Student: The target is a sulfotransferase from Triticinae, the wheat group. What is its site like?

Tutor: It is mostly helices and loops, with prolines and other nonpolar side chains among charged ones.

Student: The target sequence is: MSLACALAGGPAAFKDVFVDSRHDPPLPLPKKDHSGGDGDGDALTSNPMTGQRLYQGTWVMEGWIPGIVQIQNGGGFTPRRGDVILASPPKCGTTWLKALAFATMARGAHPPAAPDHPLLRHTPHDCVPFMEVIVSGGWGSKLDALPSPRLLSTHMPYSTLPASITKNPDCKIVYICRDPKDMVVSMWHFLRHPRPNLSFNDMFELTCEGRSLCGPFWDHILGYWNAGKTMSGDEGQPEMTSAAVLFLRYEEMIKDPANNVRKLARFVGQPFSAAEEETKVVDDIVDLCSFEKLSSLKVNKAGPVVFTKYPRESYFRRGGVGDWMNHMTPEMAHRFDALLQSKFHGSGLDLL

The starting 81-residue minibinder is: KTIKELQIAVFDDKEFQKALKEAKTLEIFKEKLRKIVKKLKKEGFKKDDIEDVIFMQMAFYPRFALLSDKEQEEITDIIYS

Co-folded model of the target and the binder:
Amino acid sequence: MSLACALAGGPAAFKDVFVDSRHDPPLPLPKKDHSGGDGDGDALTSNPMTGQRLYQGTWVMEGWIPGIVQIQNGGGFTPRRGDVILASPPKCGTTWLKALAFATMARGAHPPAAPDHPLLRHTPHDCVPFMEVIVSGGWGSKLDALPSPRLLSTHMPYSTLPASITKNPDCKIVYICRDPKDMVVSMWHFLRHPRPNLSFNDMFELTCEGRSLCGPFWDHILGYWNAGKTMSGDEGQPEMTSAAVLFLRYEEMIKDPANNVRKLARFVGQPFSAAEEETKVVDDIVDLCSFEKLSSLKVNKAGPVVFTKYPRESYFRRGGVGDWMNHMTPEMAHRFDALLQSKFHGSGLDLL
Amino acid sequence: KTIKELQIAVFDDKEFQKALKEAKTLEIFKEKLRKIVKKLKKEGFKKDDIEDVIFMQMAFYPRFALLSDKEQEEITDIIYS
């Protein structure tokens, strides 16, 4: 793809950008700080049950921490004008959001009905890089090699994002959250593969304690929710020193994906033209990114490095009831609802 | 032999788990991979299941995020050898 075509057509698919096959070594995990005292100082509290460590009040996979530190310190990631960052808690529809955002933003160079569309050749995770993983893995130079505009993703809580992102009005953040009860179930399925002894009851109790992946989940969600409220320009206050945040709900996107694609397009400054509306480009994007379409592709069913399968039943439940009902007792669900009421009361965000 | 039993066998293999986390080079990782793959085949696990579980384990470590097609093939060859 020529440089002129890439600039005219939105973000390049990350896997299609060529760099030298050499890369820096993976960044080392944070080490214990020794103070010379009696304590065996572990700089980060760890949970061997999940493979997480507590970093700046957030429970994160230990392997992500070197990349998070580098992003915070300006090593391995430098924000640019026009960067769009997809943010979410883990297991909140990140794969689908990556597909929708890429297809929407890149539609000039890659019409969604085109038979050679990058999403037909690559998993969405290979189109939209996961910043802290790429930097932790020693591939920060490939992020620098991406042509503008860049489409990037993170699971970092808002509070851990560097000011070079959050206080940068040239950056845009698209956040998605999901019903936290369904998030718990999805997170358990994800984590139990490498940790087969992790029970659902363990995951549930950890989540209630704020020790879910990138937990506390309420701080993660509220951080972006509150940032998005100030960026709405409420009552004419000048909020132009901060990155704009678009806050999306997974369940609303399922109910009306076309409307949310239009909302995303407007937010990133690429609203659909009258001609695009007439030719049903939004419908083509929704079709390309549908669970049925993506899950049927060979690239999404097999791959040595990425999850090789899209389990169809993990994405959708019909009848208005989530997969959590297959795993939570009524008593667990009631306790979780009380937790949600306690953490989100007065926020303006209703997740019940 | 079930997928769950395989997941447990891989999780309980301390040498392999250490290699996932800490192997300094891909060549060192591949050496440890050969060892666990040989053990798992001897225990009767199917090659396709071994591949699925091994790559799922690797997916949690950033060092494996952008393996080249050649590097991925080398790992697959170890599993299917």
């Amino acid at each position: 793809m020529s440089l002129a075509c890439a600039l005219a057509g939105g973000p390049a698919a990350f896997k299609d950008v060529f760099v030298d096959s050499r890369h820096d070594p993976p960044l080392p995990l944070p080490k214990k700080d020794h103070s010379g005292g009696d304590g065996d100082g572990d700089a980060l509290t760890s949970n061997p049950m999940t493979g997480q460590r507590l970093y700046q009040g957030t429970w994160v996979m230990e392997g992500w921490i070197p990349g998070i530190v580098q992003i915070q310190n300006g090593g391995g990631f430098t924000p640019r004008r026009g960067d769009v960052i997809l943010a979410s808690p883990p297991k909140c529809g990140t794969t689908w959001l990556k597909a929708l955002a890429f297809a929407t933003m890149a539609r000039g160079a890659h019409p969604p009905a085109a038979p050679d569309h990058p999403l037909l050749r690559h998993t969405p995770h290979d189109c939209v890089p996961f910043m802290e993983v790429i930097v932790s893995g020693g591939w920060g130079s490939k992020l620098d090699a991406l042509p503008s505009p860049r489409l990037l993703s993170t699971h970092m809580p808002y509070s851990t994002l560097p000011a070079s992102i959050t206080k940068n009005p040239d950056c845009k953040i698209v956040y998605i959250c999901r019903d936290p009860k369904d998030m718990v179930v999805s997170m358990w399925h994800f984590l139990r593969h490498p940790r087969p002894n992790l029970s659902f009851n363990d995951m549930f109790e950890l989540t209630c304690e704020g020790r879910s992946l990138c937990g506390p989940f309420w701080d993660h969600i509220l951080g972006y929710w509150n940032a998005g409220k100030t960026m709405s320009g409420d009552e004419g206050q000048p909020e132009m020193t901060s990155a704009a945040v678009l806050f999306l709900r997974y369940e609303e996107m399922i109910k009306d994906p076309a409307n949310n694609v239009r909302k995303l397009a407007r937010f990133v400054g690429q609203p659909f033209s009258a001609a695009e509306e007439e030719t049903k480009v939004v419908d083509d994007i929704v079709d390309l990114c549908s669970f049925e379409k993506l899950s049927s592709l060979k690239v999404n069913k097999a791959g040595p490095v990425v999850f090789t399968k899209y389990p169809r039943e993990s994405y959708f439940r019909r009848g208005g009831v989530g997969d959590w009902m297959n795993h939570m007792t009524p008593e667990m669900a009631h306790r979780f609802d009380a937790l949600l009421q306690s953490k989100f009361h007065g926020s303006g965000l209703d997740l019940l | 032999k079930t997928i769950k039993e395989l997941q447990i066998a891989v999780f309980d293999d301390k040498e392999f788990q250490k290699a996932l986390k800490e192997a300094k080079t891909l060549e060192i990782f591949k050496e440890k991979l050969r060892k666990i793959v040989k053990k798992l085949k001897k225990e009767g696990f199917k090659k396709d299941d071994i591949e699925d579980v091994i790559f799922m384990q690797m997916a949690f470590y950033p060092r494996f995020a952008l393996l080249s097609d050649k590097e991925q093939e080398e790992i697959t060859d170890i599993i299917y050898s």

Tutor: All structures and binding outcomes here are computer predictions, not measurements. Each trial mutates the best binder so far, called the parent sequence, and is compared with it.

Student: What does Q7W+A65Y do?

Tutor: Q7, in helix 1, hydrogen-bonds to target H193 and rests on target P196; loop residue A65 grazes target V133. The variant is predicted to bind far worse. It has no reliable placement, so lost hydrogen bonding and added bulk are only possible causes.

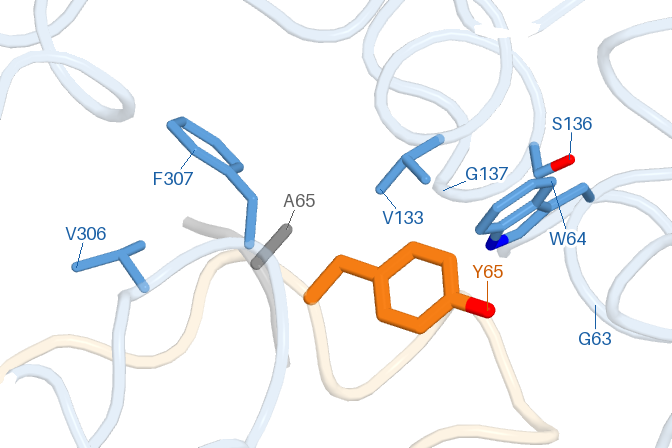
A65Y near target V133, S136 and F307, with the old side chain gray, the new one orange and target residues blue. Each close-up shows one of several predicted models, with close polar atoms joined by dashes; the text follows the consensus of the predictions, so the two can differ.

Student: And K21R+P62N?

Tutor: K21, in helix 2, touches target L29 and forms a salt bridge with target E62. The binder's loop residue P62 sits against target G63, V133 and S136. This is a much poorer predicted binder. R21 keeps its contacts but nears the like-charged target R53, while N62 retains only target G63, hydrogen-bonding to its backbone, and the binder shifts. Repulsion or losing proline's rigidity may contribute.

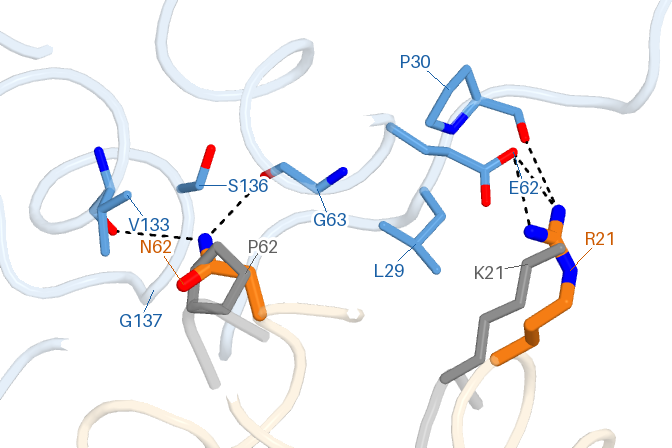
K21R+P62N near target L29, E62, G63 and V133.

Student: What about I8L+F11Q?

Tutor: Both helix 1 residues lie against target P196, and F11 also covers target R195. By the model, the variant is less likely to bind. L8 keeps its contact, but Q11 only brushes that loop, and binder Q57 loses its hydrogen bond to target P194. A polar amide probably replaces the ring's broad surface poorly.

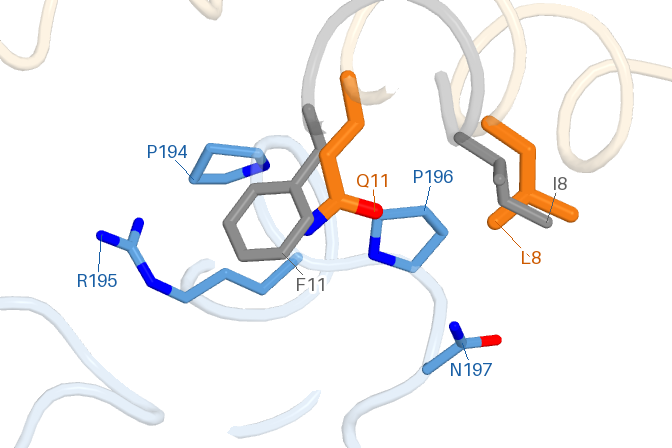
I8L+F11Q beside target P194, R195 and P196.

Student: How does Q7K+R63A fare?

Tutor: Q7 bonds to target H193, and loop residue R63 leans on target P26. The pair is predicted to bind much worse. The model cannot place it confidently, leaving the cause unresolved.

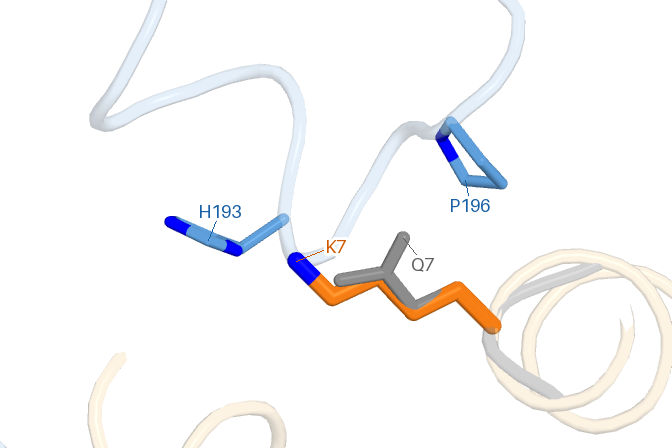
Q7K, overlaid on the parent sequence's pose, near target H193 and P196.

Student: And Q7L+L67V?

Tutor: Besides Q7, the partner of target H193, this changes loop residue L67, which touches target V305. It is a far poorer predicted binder, with no dependable bound structure. Leucine cannot make glutamine's side-chain hydrogen bond, but shortening L67 could also matter.

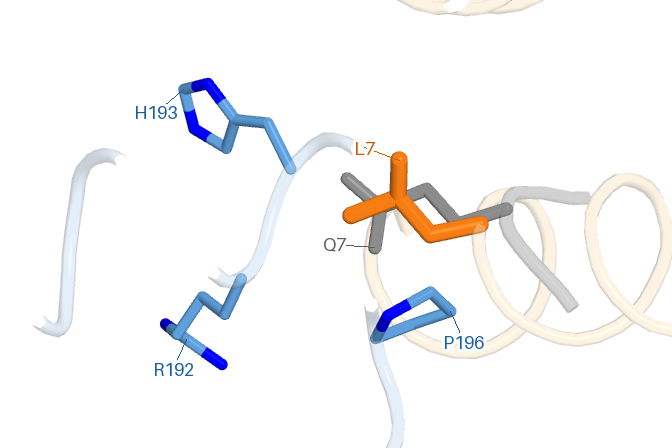
Q7L near target R192, H193 and P196.

Student: What happens with K21S+Y61D?

Tutor: K21 meets target L29 and E62, while the binder's loop residue Y61 has no consistent target contact. The model finds this variant much less likely to bind, and its position is uncertain. Serine cannot keep the salt bridge, and losing tyrosine might unsettle the binder's own loop.

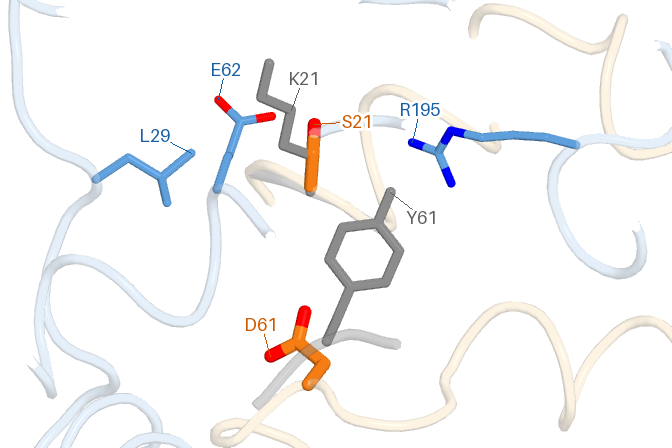
K21S+Y61D, overlaid on the parent sequence's pose, near target L29, E62 and R195.

Student: What about Q7I+K70E?

Tutor: Q7 contacts target H193 and P196; K70, in helix 5, has no regular target partner. The variant is predicted to bind far worse, and no clear arrangement emerges. Losing Q7's amide is a plausible cause, though the charge reversal cannot be excluded.

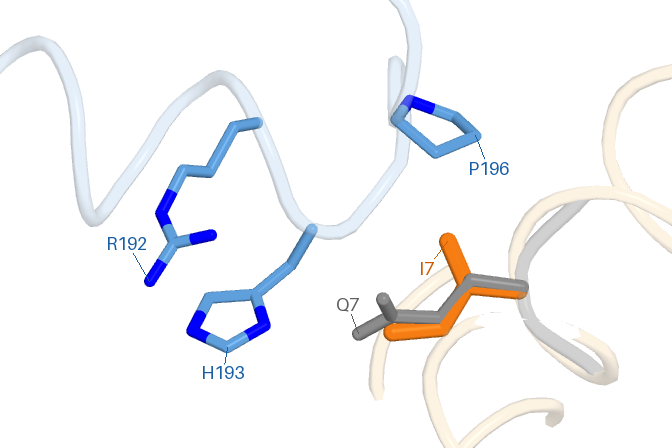
Q7I, overlaid on the parent sequence's pose, near target H193 and P196.

Student: And F60W+D69G?

Tutor: F60, in helix 4, nestles against target F190 and P194, while D69, in helix 5, skims target K15. This is a much poorer predicted binder, without a trustworthy pose. Tryptophan may be too large, or glycine may loosen the helix.

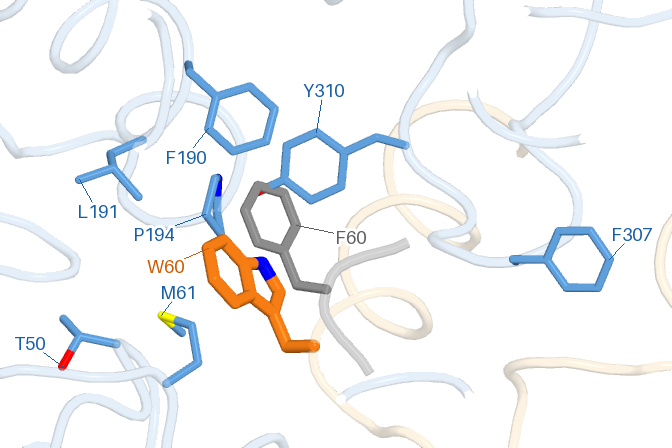
F60W among target F190, L191, P194 and F307.

Student: What does M56I+Q57F do?

Tutor: Both are in helix 4. M56 touches target H193; Q57 rests on target P194 and hydrogen-bonds to its backbone. The variant is predicted to bind better and becomes the parent sequence. I56 and F57 keep the same partners without the hydrogen bond. An aromatic ring plausibly suits proline's nonpolar face, though either mutation could supply the gain.

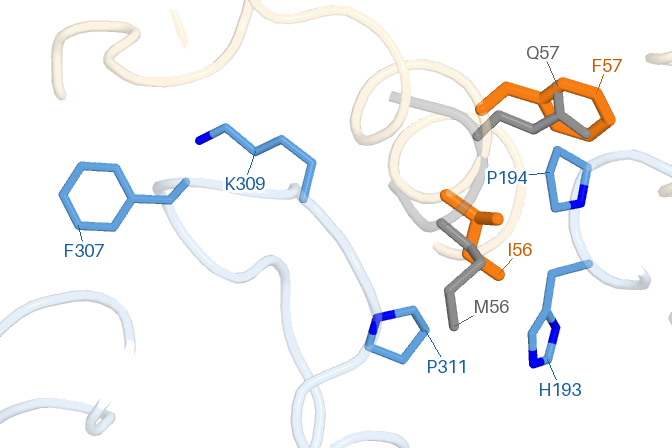
M56I+Q57F beside target H193 and P194.

Student: How about F11M+A65L?

Tutor: F11 covers target R195 and P196, and A65 now touches target F307. By the model, this variant is far less likely to bind. M11 keeps only target P196, and L65 meets target V133 instead. Binder Q7's bond moves to target H193's backbone, and binder E71 gains a salt bridge with target R22. Losing the ring may again be costly.

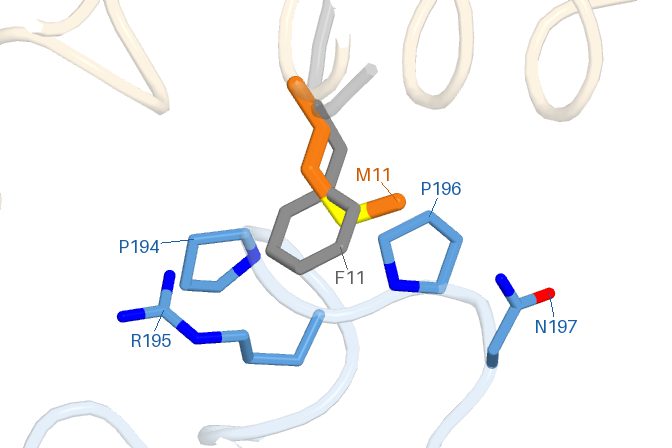
F11M beside target R195 and P196.

Student: And Q7Y+A65I?

Tutor: Q7 meets target H193 and P196, and A65 meets target F307. The result is a far poorer predicted binder. Y7 lies against target H193 without hydrogen bonding, binder I56 loses that histidine, and I65 contacts target V133 and I134 instead. Larger side chains may disturb the fit at either position.

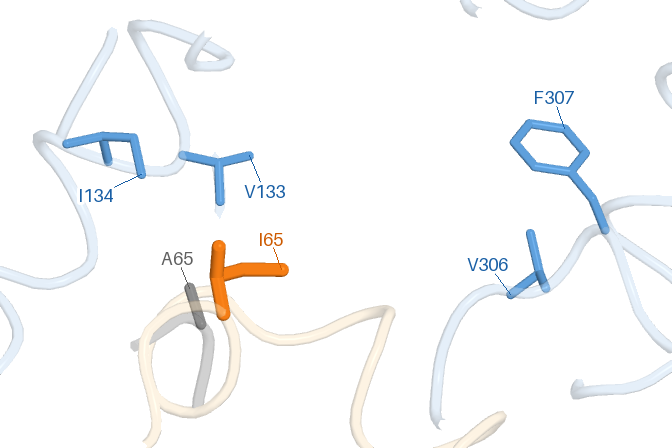
A65I near target V133, I134 and F307.

Student: What happens with K4Q+K21G?

Tutor: In this parent sequence, K4 in helix 1 lies near the like-charged target R192, and K21 rests on target L29. The variant is predicted to bind worse. Q4 merely grazes target P196, as G21 does target L29. Lost packing or a more flexible helix may outweigh any relief from repulsion.

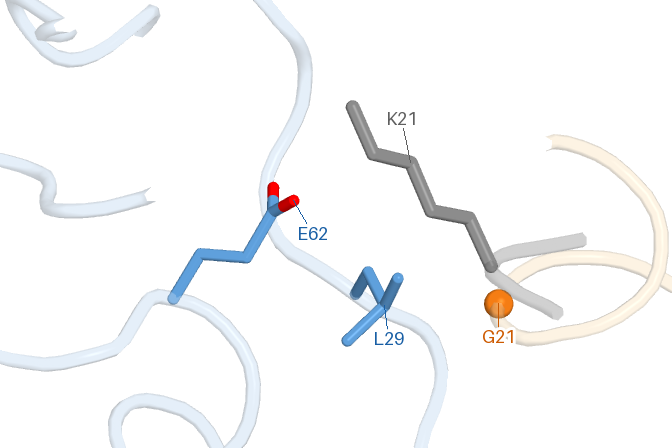
K21G near target L29 and E62.

Student: What about L66Y+Q72E?

Tutor: Loop residue L66 sits among target F14, I134 and W139; Q72, in helix 5, now has no lasting target contact. The model finds this variant more likely to bind, so both mutations carry forward. Y66 keeps those partners, adds target K15, and hydrogen-bonds to target K142 and, through its own backbone, to target W139. The binder shifts: its S68 meets target W139, while its D69 and E71 form salt bridges with target K15 and R22, respectively. Tyrosine seems suited to a nonpolar patch with a polar rim, but E72, though still without a steady partner, might help through charge.

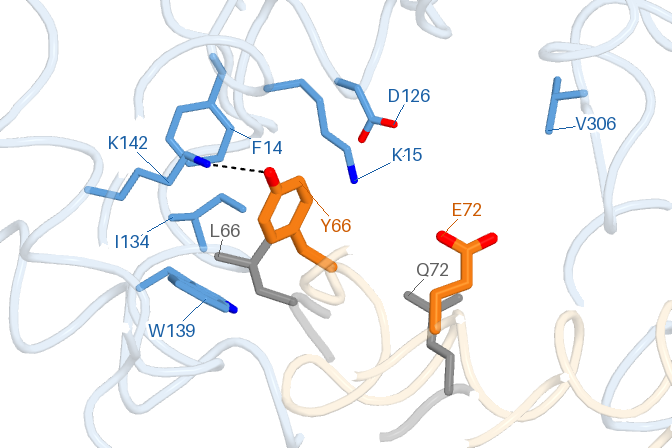
L66Y+Q72E with target F14, K15, I134, W139 and K142.

Student: And P62S+Y66K?

Tutor: Binder P62 contacts target G63, V133 and S136, and Y66 occupies the patch around target W139. This variant is predicted to bind much worse and cannot be placed reliably. Serine may relax the loop, and lysine may be repelled by target K15 and K142.

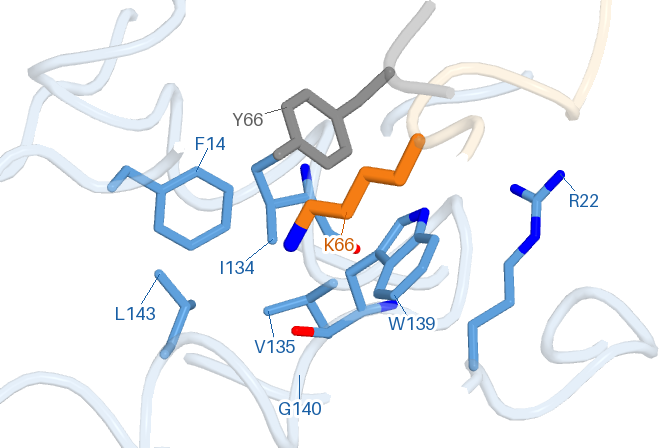
Y66K, overlaid on the parent sequence's pose, near target F14, I134 and W139.

Student: How does Q7S+F11V fare?

Tutor: Q7 bonds to target H193, and F11 covers target R195 and P196. This is a poorer predicted binder. Both replacements touch only target P196, probably because they lack reach. As the binder shifts, its R63 and Y66 lose their backbone bonds to target R22 and W139, respectively. Y66 also leaves target K15 and bonds to target F130's backbone.

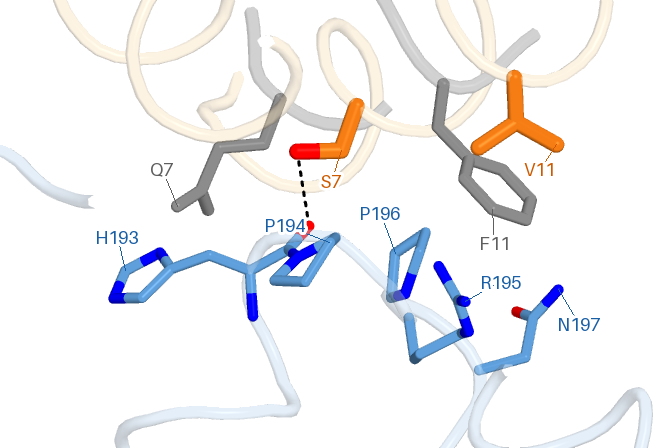
Q7S+F11V beside target H193, R195 and P196.

Student: Which design is best overall?

Tutor: The one carrying M56I+Q57F+L66Y+Q72E, which is predicted to bind far better than the start and has a confidently modelled interface: KTIKELQIAVFDDKEFQKALKEAKTLEIFKEKLRKIVKKLKKEGFKKDDIEDVIFIFMAFYPRFAYLSDKEEEEITDIIYS

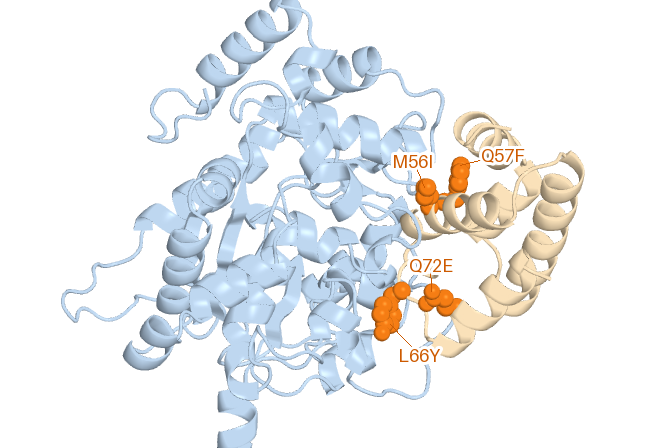
The final complex, with the target pale blue, the binder pale orange and the side chains of M56I+Q57F+L66Y+Q72E as orange spheres.

Student: What does this target want from a binder?

Tutor: Around target F190 and H193 through P196, the predictions favor nonpolar packing from binder I8, F11, I56, F57 and F60, with Q7's amide bonding to target H193. In the binder's loop, they favor rigid P62 against target V133 and aromatic Y66 against target F14, I134 and W139, with a hydroxyl for target K142. Binder K21, D69 and E71 supply opposite charges for target E62, K15 and R22.

They disfavor replacing Q7, K21 or P62, removing F11's ring, enlarging F60 or A65, and putting lysine at binder position 66. Because the mutations all come in pairs, each single-position preference remains an inference.